# Editing a nanobody against a thioredoxin-like fold protein

The target is a thioredoxin-like fold domain-containing protein from a marine sediment metagenome.

Target sequence: MKPNKVSITIISIPDCPPCDKLKIIIDDLLANNKFLKKYVTEVSIKRFSKKHNEFPVFQIYNNETGNLVYEVIGCYGQATVFWKLIKWIMPNGK

Starting nanobody, numbered sequentially: EVQLVESGGGLVQAGGSLRLSCVASGITLSDNVMAWYRQPPGNERDWVATIYQNMTMDADSVKGRFTVSRDNAKNTLYLQMNSLEPEDTATYYCWDLQNEIWGQGTLVTVSS

This is the structural model for those sequences.
């Protein structure tokens, strides 16, 4: 079993301080934990989604399958974001 | 050369406790994301618990019963297993995310 490579998408809107905070948290995590850069291969920001009425939306995709594996609304603390990334990077993390 | 060696497995009665050890050589555990996995007989290897620095995350199936910890002076990862059930019978492996290596495993058998 091998670790999974993942991609992050942030769905945001203009004038959204919690969206900005989430981006900063993700940037800080990747800067301070070099091993995460090995497995988090992309961070994308999308400005609008017809499916969503509350923001930010934090999404994790599995790169091999292309599937959305995790989605949550809101800006959570750095430890929470870290552990969600680790969960979906880890082999058979469920 | 990087190696992880698990020990402490054995036969234990249901309701009992057991502590597993994973000794690392060739790396310093304190900076790594380390995990315990288990493979029940005839099944896939399942995640049990992860530790990074002083933070831990546990699988729902073991939450409240198992505790992962680390002794940096001994370069050793521990899994304290309490309130053991027959369903906990498995080979237990430690794993290092950064080096992508597994130990050889230690067998835990929980009898009724």
């Amino acid at each position: 079993m091998k670790p999974n490579k993942v991609s992050i998408t942030i769905i945001s809107i203009p004038d959204c301080p919690p969206c900005d905070k989430l981006k900063i948290i993700i940037d800080d995590l990747l800067a301070n934990n070099k091993f995460l850069k090995k497995y988090v291969t992309e961070v994308s920001i999308k400005r609008f989604s017809k499916k969503h009425n509350e923001f930010p939306v934090f999404q994790i995709y599995n790169n091999e399958t292309g599937n959305l594996v995790y989605e949550v609304i809101g800006c959570y603390g750095q430890a929470t974001v870290f552990w969600k990334l680790i969960k979906w990077i880890m082999p058979n993390g469920k | 050369e990087v190696q992880l060696v698990e020990s402490g497995g054995g036969l234990v009665q249901a309701g009992g406790s057991l502590r597993l050890s994973c000794v690392a050589s060739g790396i310093t555990l304190s900076d790594n994301v380390m995990a315990w996995y288990r493979q029940p007989p005839g099944n896939e290897r399942d995640w049990v618990a992860t530790i990074y620095q002083n933070m831990t995350m546990d699988a729902d199936s073991v939450k409240g019963r198992f505790t992962v910890s680390r002794d940096n002076a001994k370069n050793t990862l521990y899994l304290q297993m309490n309130s053991l059930e027959p369903e906990d019978t498995a080979t237990y492996y430690c794993w290092d995310l950064q080096n992508e290596i597994w130990g050889q495993g230690t067998l835990v058998t929980v009898s009724s």

All structures and binding effects here are computed rather than measured.

## Step 1: V33S

True or false: the V33S variant would outperform the starting design in binding the target.

Result: False, it is predicted to underperform by a wide margin. In the binder's CDR1, Val33 rests against target Phe35. Ser33 instead hydrogen-bonds to target Asn33 and touches Phe82. The pose shifts, and despite new contacts elsewhere, binder Tyr37 loses its hold on target Pro91. A small polar group seems a poor replacement for valine's hydrophobic contact. The starting design remains the running best.

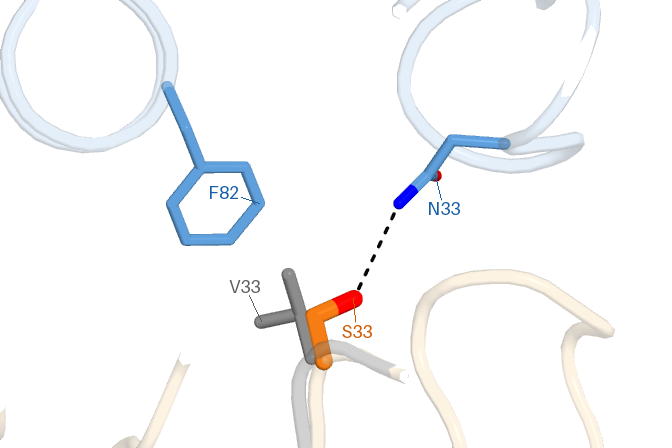
V33S with target Asn33 and Phe82, the old binder laid onto the new pose (old side chain gray, new orange, target blue). Dashes in these pictures mark polar contacts in a single prediction; the text counts only contacts that most of the models share.

## Step 2: W95Y

Does the W95Y variant retain less affinity for the target than the running best?

Result: No, it is predicted to hold more. Trp95, in the binder's CDR3, lies against target Pro3, Met90 and Pro91. Tyr95 gives up Pro3 but keeps the others, while binder Leu97 gains contact with Met90. The smaller ring may let both side chains settle around the methionine. W95Y is carried forward.

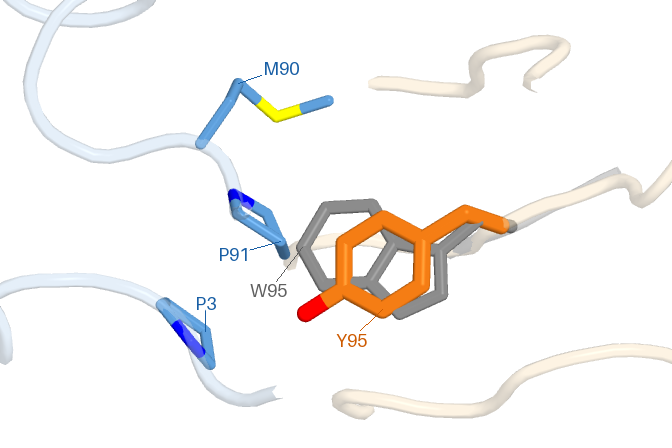
W95Y with target Pro3, Met90 and Pro91.

## Step 3: L97D

Would the L97D variant bind the target less well than the running best?

Result: Yes, far less well, by prediction. Leu97, in the binder's CDR3, nestles among target Pro3, Phe35, Tyr39, Ile89 and Met90, and its backbone hydrogen-bonds to Tyr39. With aspartate, no reliable binding arrangement emerges, probably because burying a charge among hydrophobic residues is costly. Leucine stays.

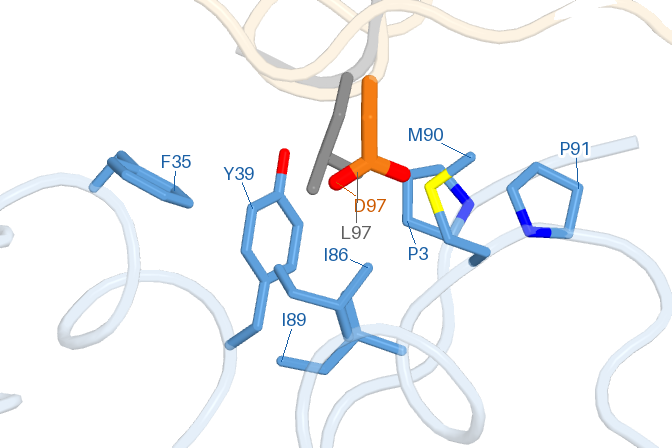
L97D laid onto the earlier design's pose, with target Phe35, Tyr39, Ile89 and Met90.

## Step 4: Y95K/L97Y

Is Y95K/L97Y affinity-enhancing, affinity-reducing or affinity-neutral?

Result: Strongly affinity-reducing, as modelled. Lysine brings a charge to where binder Tyr95 meets target Met90 and Pro91, and tyrosine brings a bulky ring to binder Leu97's hydrophobic site. The variant cannot be placed with certainty. Either edit could be responsible, and neither is kept.

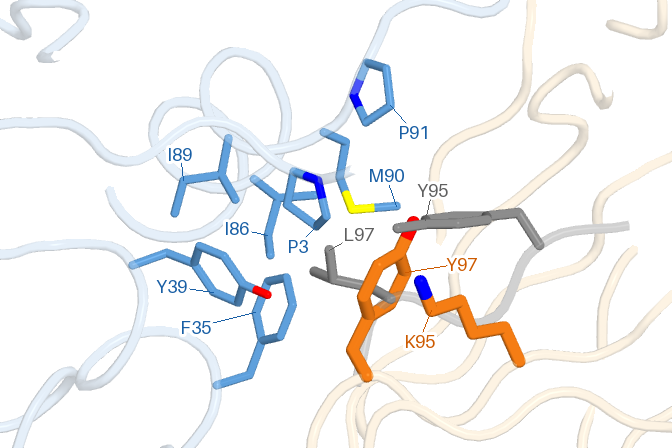
Y95K/L97Y with target Phe35, Tyr39, Met90 and Pro91.

## Step 5: I51L/E100W

How would you describe the impact of I51L/E100W on binding?

Result: Very negative, the prediction suggests. Binder Ile51, in CDR2, only grazes target Trp83, and Leu51 makes no lasting contact. Binder Glu100, in CDR3, forms a salt bridge with target Lys38. Trp100 keeps the Pro3 contact and Tyr39 hydrogen bond and reaches Lys2, but forfeits that bridge. Binder Arg45 and Trp102 also leave target Met1. The lost charge pair is a plausible cause, though not isolated. Both edits are dropped.

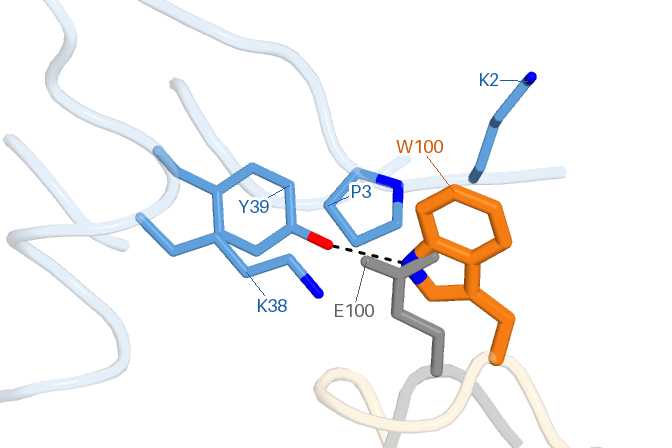
E100W with target Lys2, Pro3, Lys38 and Tyr39.

## Step 6: A35V/L97W

Should I prioritize A35V/L97W when choosing which binders to make?

Result: No, deprioritize it; predicted binding falls sharply. Binder Ala35, in CDR1, just brushes target Met90, which binder Leu97 also contacts. Both edits add bulk, and the modelled complex becomes unreliable. Crowding by either could explain this. The running best stands.

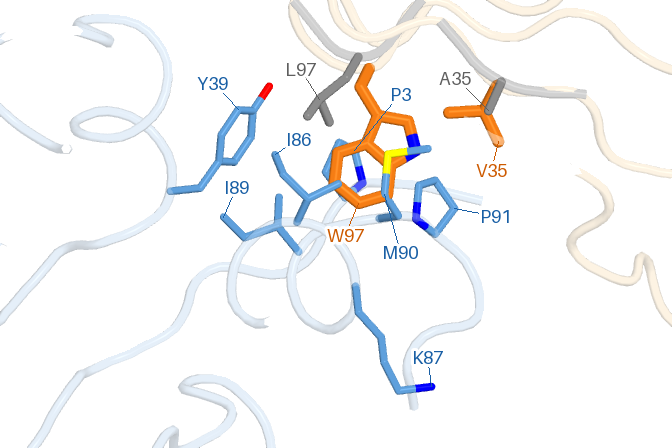
A35V/L97W laid onto the earlier design's pose, with target Tyr39, Ile86, Ile89 and Met90.

## Step 7: L97T

True or false: the L97T variant would outperform the running best.

Result: False, it is expected to bind far worse. No dependable pose replaces the one in which binder Leu97 spans target Pro3, Phe35, Tyr39, Ile89 and Met90. Threonine is uncharged but shorter and more polar, so it probably fills the site poorly. The edit is discarded.

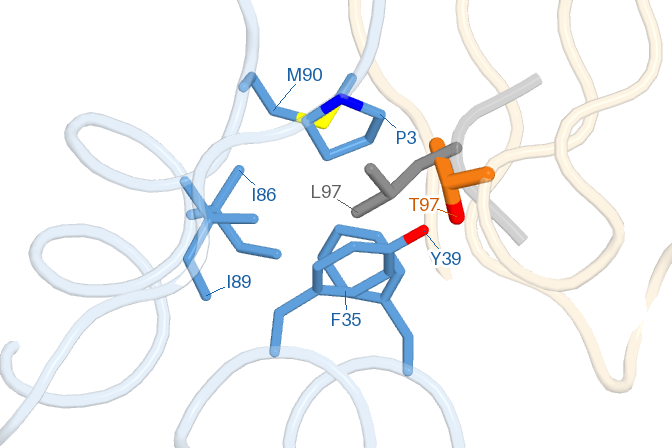
L97T with target Pro3, Phe35, Tyr39, Ile89 and Met90.

## Step 8: Q98L/E100F

Does the Q98L/E100F variant retain less affinity than the running best?

Result: Yes, much less, as computed. In the binder's CDR3, Leu98 keeps Gln98's contact with target Phe35 and adds a backbone hydrogen bond to Lys38. Phe100 still meets target Pro3 and Tyr39, but loses Glu100's Lys38 salt bridge and Tyr39 hydrogen bond. As in step 5, removing the glutamate accompanies a large decline, although a second edit again clouds the cause. Neither is adopted.

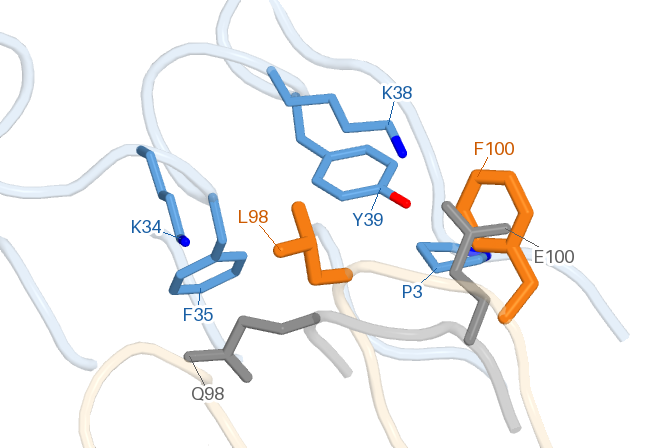
Q98L/E100F with target Pro3, Phe35, Lys38 and Tyr39.

## Step 9: M57W

Would the M57W variant bind the target less well than the running best?

Result: No, it is predicted to bind better. Met57, in the binder's CDR2, touches target Trp83, while Trp57 also reaches Phe82. Binder Trp47 gains contact with Trp83, and binder Asp46 hydrogen-bonds to target Asn92. In exchange, binder Met55 leaves Trp83, and Leu97 leaves Phe35 and Met90. Broader aromatic contact may help, but the gain could also come from these rearrangements. M57W joins W95Y in the running best.

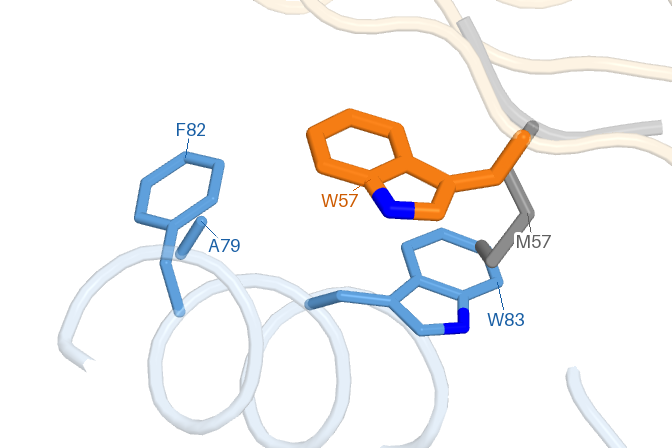
M57W with target Ala79, Phe82 and Trp83.

## Step 10: Y52I/L97F

Is Y52I/L97F affinity-enhancing, affinity-reducing or affinity-neutral?

Result: Heavily affinity-reducing, by prediction. Binder Tyr52, in CDR2, hydrogen-bonds to target Asn33 and leans on Phe35 and Phe82. Binder Leu97 now sits against target Pro3, Ile86 and Ile89. Isoleucine lacks tyrosine's ring and hydroxyl, while phenylalanine is larger and flatter than leucine. No convincing complex forms, and either edit could be why. Both are dropped.

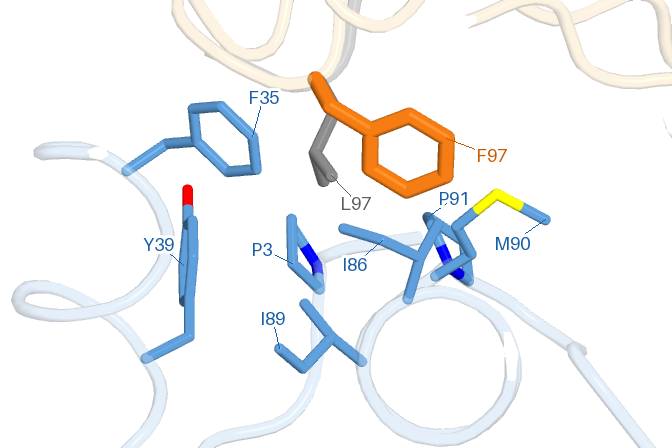
L97F laid onto the earlier design's pose, with target Pro3, Ile86 and Ile89.

## Step 11: N32H

How would you describe the impact of N32H on binding?

Result: Very negative, most likely, according to the prediction. Binder Asn32, in CDR1, has no persistent target contact, yet histidine leaves the nanobody's placement uncertain. The contacts do not explain this, though an effect on loop shape is possible. Asparagine stays.

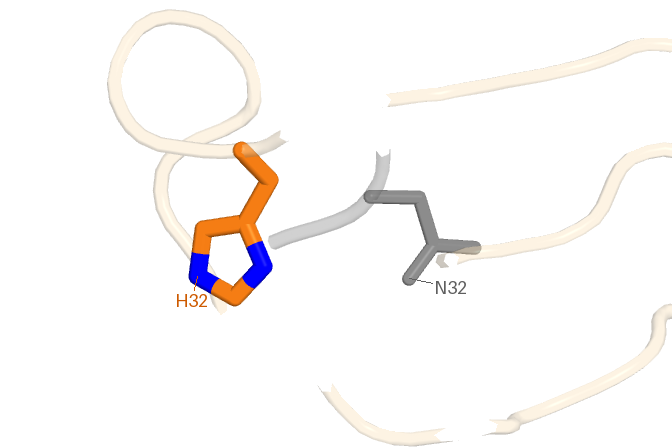
N32H, with no target residue close enough to be drawn.

## Step 12: M55F

Should I prioritize M55F when choosing which binders to make?

Result: No, deprioritize it; expected binding drops steeply. Binder Met55, in CDR2, only skims target Ala79 in the running best, but phenylalanine yields no trustworthy pose. So light a contact explains little, although a rigid ring may fit less easily than flexible methionine. The edit is set aside.

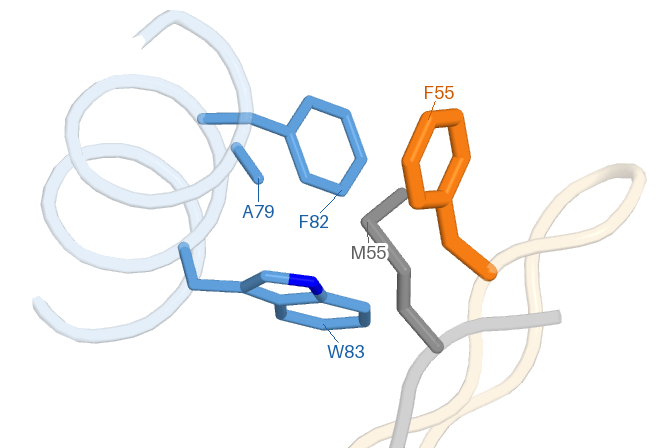
M55F with target Ala79, Phe82 and Trp83.

## Step 13: L97Y

True or false: the L97Y variant would outperform the running best.

Result: False, it is modelled to fall far short. Binder Leu97 fits against target Pro3, Ile86 and Ile89, whereas tyrosine gives no credible docking arrangement. Tyrosine alone is therefore enough to cause trouble in this design. With smaller and larger replacements both faring badly, the site appears to select for shape as well as hydrophobicity. Leucine is retained.

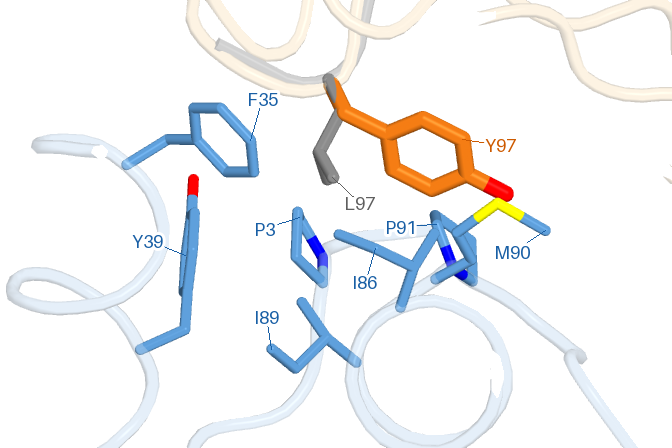
L97Y laid onto the earlier design's pose, with target Pro3, Ile86 and Ile89.

## Step 14: L29I/W57N

Does the L29I/W57N variant retain less affinity than the running best?

Result: No, it is computed to hold more. Binder position 29, in CDR1, makes no steady target contact before or after. Binder Asn57 keeps Trp57's contact with target Trp83 but not Phe82. Binder Met55 returns to Trp83, Tyr37 meets target Met90, and Tyr52 presses against target Asn33. Meanwhile, binder Trp47 loses Trp83 and Met90, and Asp46 loses its bond to Asn92. A large ring at 57 thus seems dispensable, but neither edit can be credited alone. Both are carried forward.

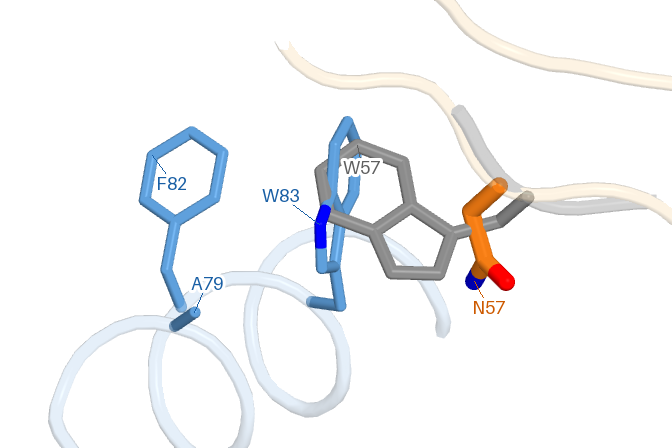
W57N with target Ala79, Phe82 and Trp83.

## Step 15: V33W/Q98Y

Would the V33W/Q98Y variant bind the target less well than the running best?

Result: Yes, it is predicted to bind much less well. Binder Val33 and Gln98 both touch target Phe35, and Val33 also meets Ile86. With large rings at both positions, the pose becomes doubtful. Crowding around Phe35 is plausible, but cannot be pinned on either edit. The running best is unchanged.

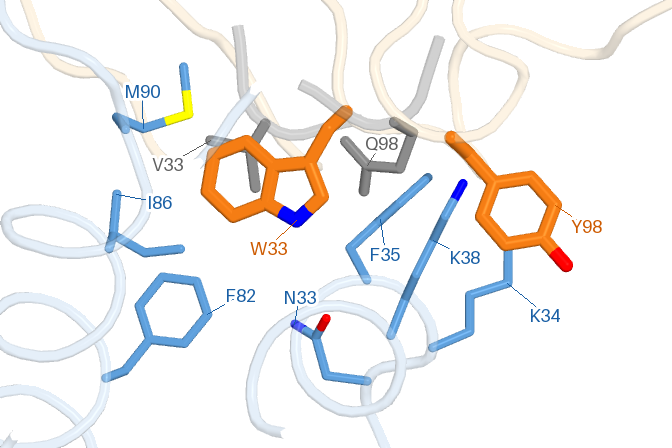
V33W/Q98Y with target Phe35, Phe82 and Ile86.

## Step 16: Y95E

Is Y95E affinity-enhancing, affinity-reducing or affinity-neutral?

Result: Severely affinity-reducing, as modelled. Binder Tyr95 covers target Met90 and Pro91, and with glutamate no well-supported complex is found. This nonpolar patch accepts tryptophan or tyrosine, so it probably needs an uncharged ring. Tyrosine stays.

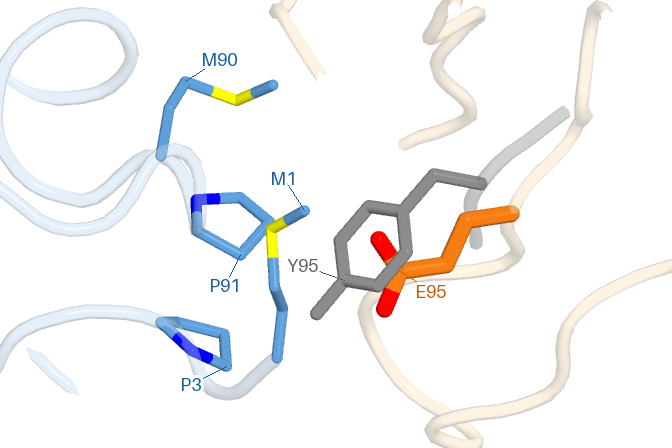
Y95E with target Met1, Pro3, Met90 and Pro91.

## The final design

The overall best comes from step 14 and carries L29I/M57N/W95Y relative to the start. It is predicted to bind far better than the starting nanobody, with a confidently modelled interface.

Final sequence: EVQLVESGGGLVQAGGSLRLSCVASGITISDNVMAWYRQPPGNERDWVATIYQNMTNDADSVKGRFTVSRDNAKNTLYLQMNSLEPEDTATYYCYDLQNEIWGQGTLVTVSS

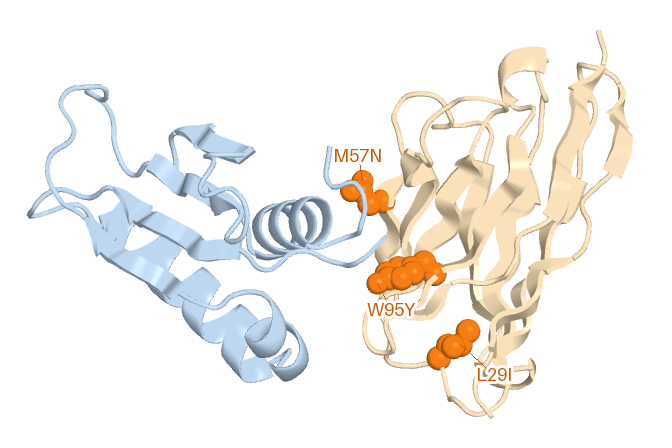
The whole final complex, target pale blue and binder pale orange, with side chains that differ from the start as orange spheres.

## What does this target want from a binder?

The predictions favor closely fitted hydrophobic side chains, supported by polar contacts. Binder Leu97 sits among target Pro3, Phe35, Tyr39, Ile89 and Met90, and every variant replacing it fares far worse. Binder position 95 suits an aromatic ring against Met90 and Pro91, preferably tyrosine, while position 33 suits a compact valine against Phe35 and Ile86.

Binder Glu100 pairs with target Lys38 and Tyr39, and binder Tyr52 bonds to Asn33 beside Phe35 and Phe82. Both look worth keeping, though neither is tested alone. Binder Thr50, Met55 and Asn57 cover target Trp83, with position 57 accepting quite different side chains. The framework's Tyr37, Arg45 and Trp102 together engage target Met1 and the Met90–Asn92 loop.

The predictions argue against charge at binder positions 95 and 97, rings at 55 and 97, serine at 33 and, more tentatively, trading Glu100 for an aromatic residue. They also favor keeping binder Asn32, a reminder that a residue without steady target contact is not necessarily free to change.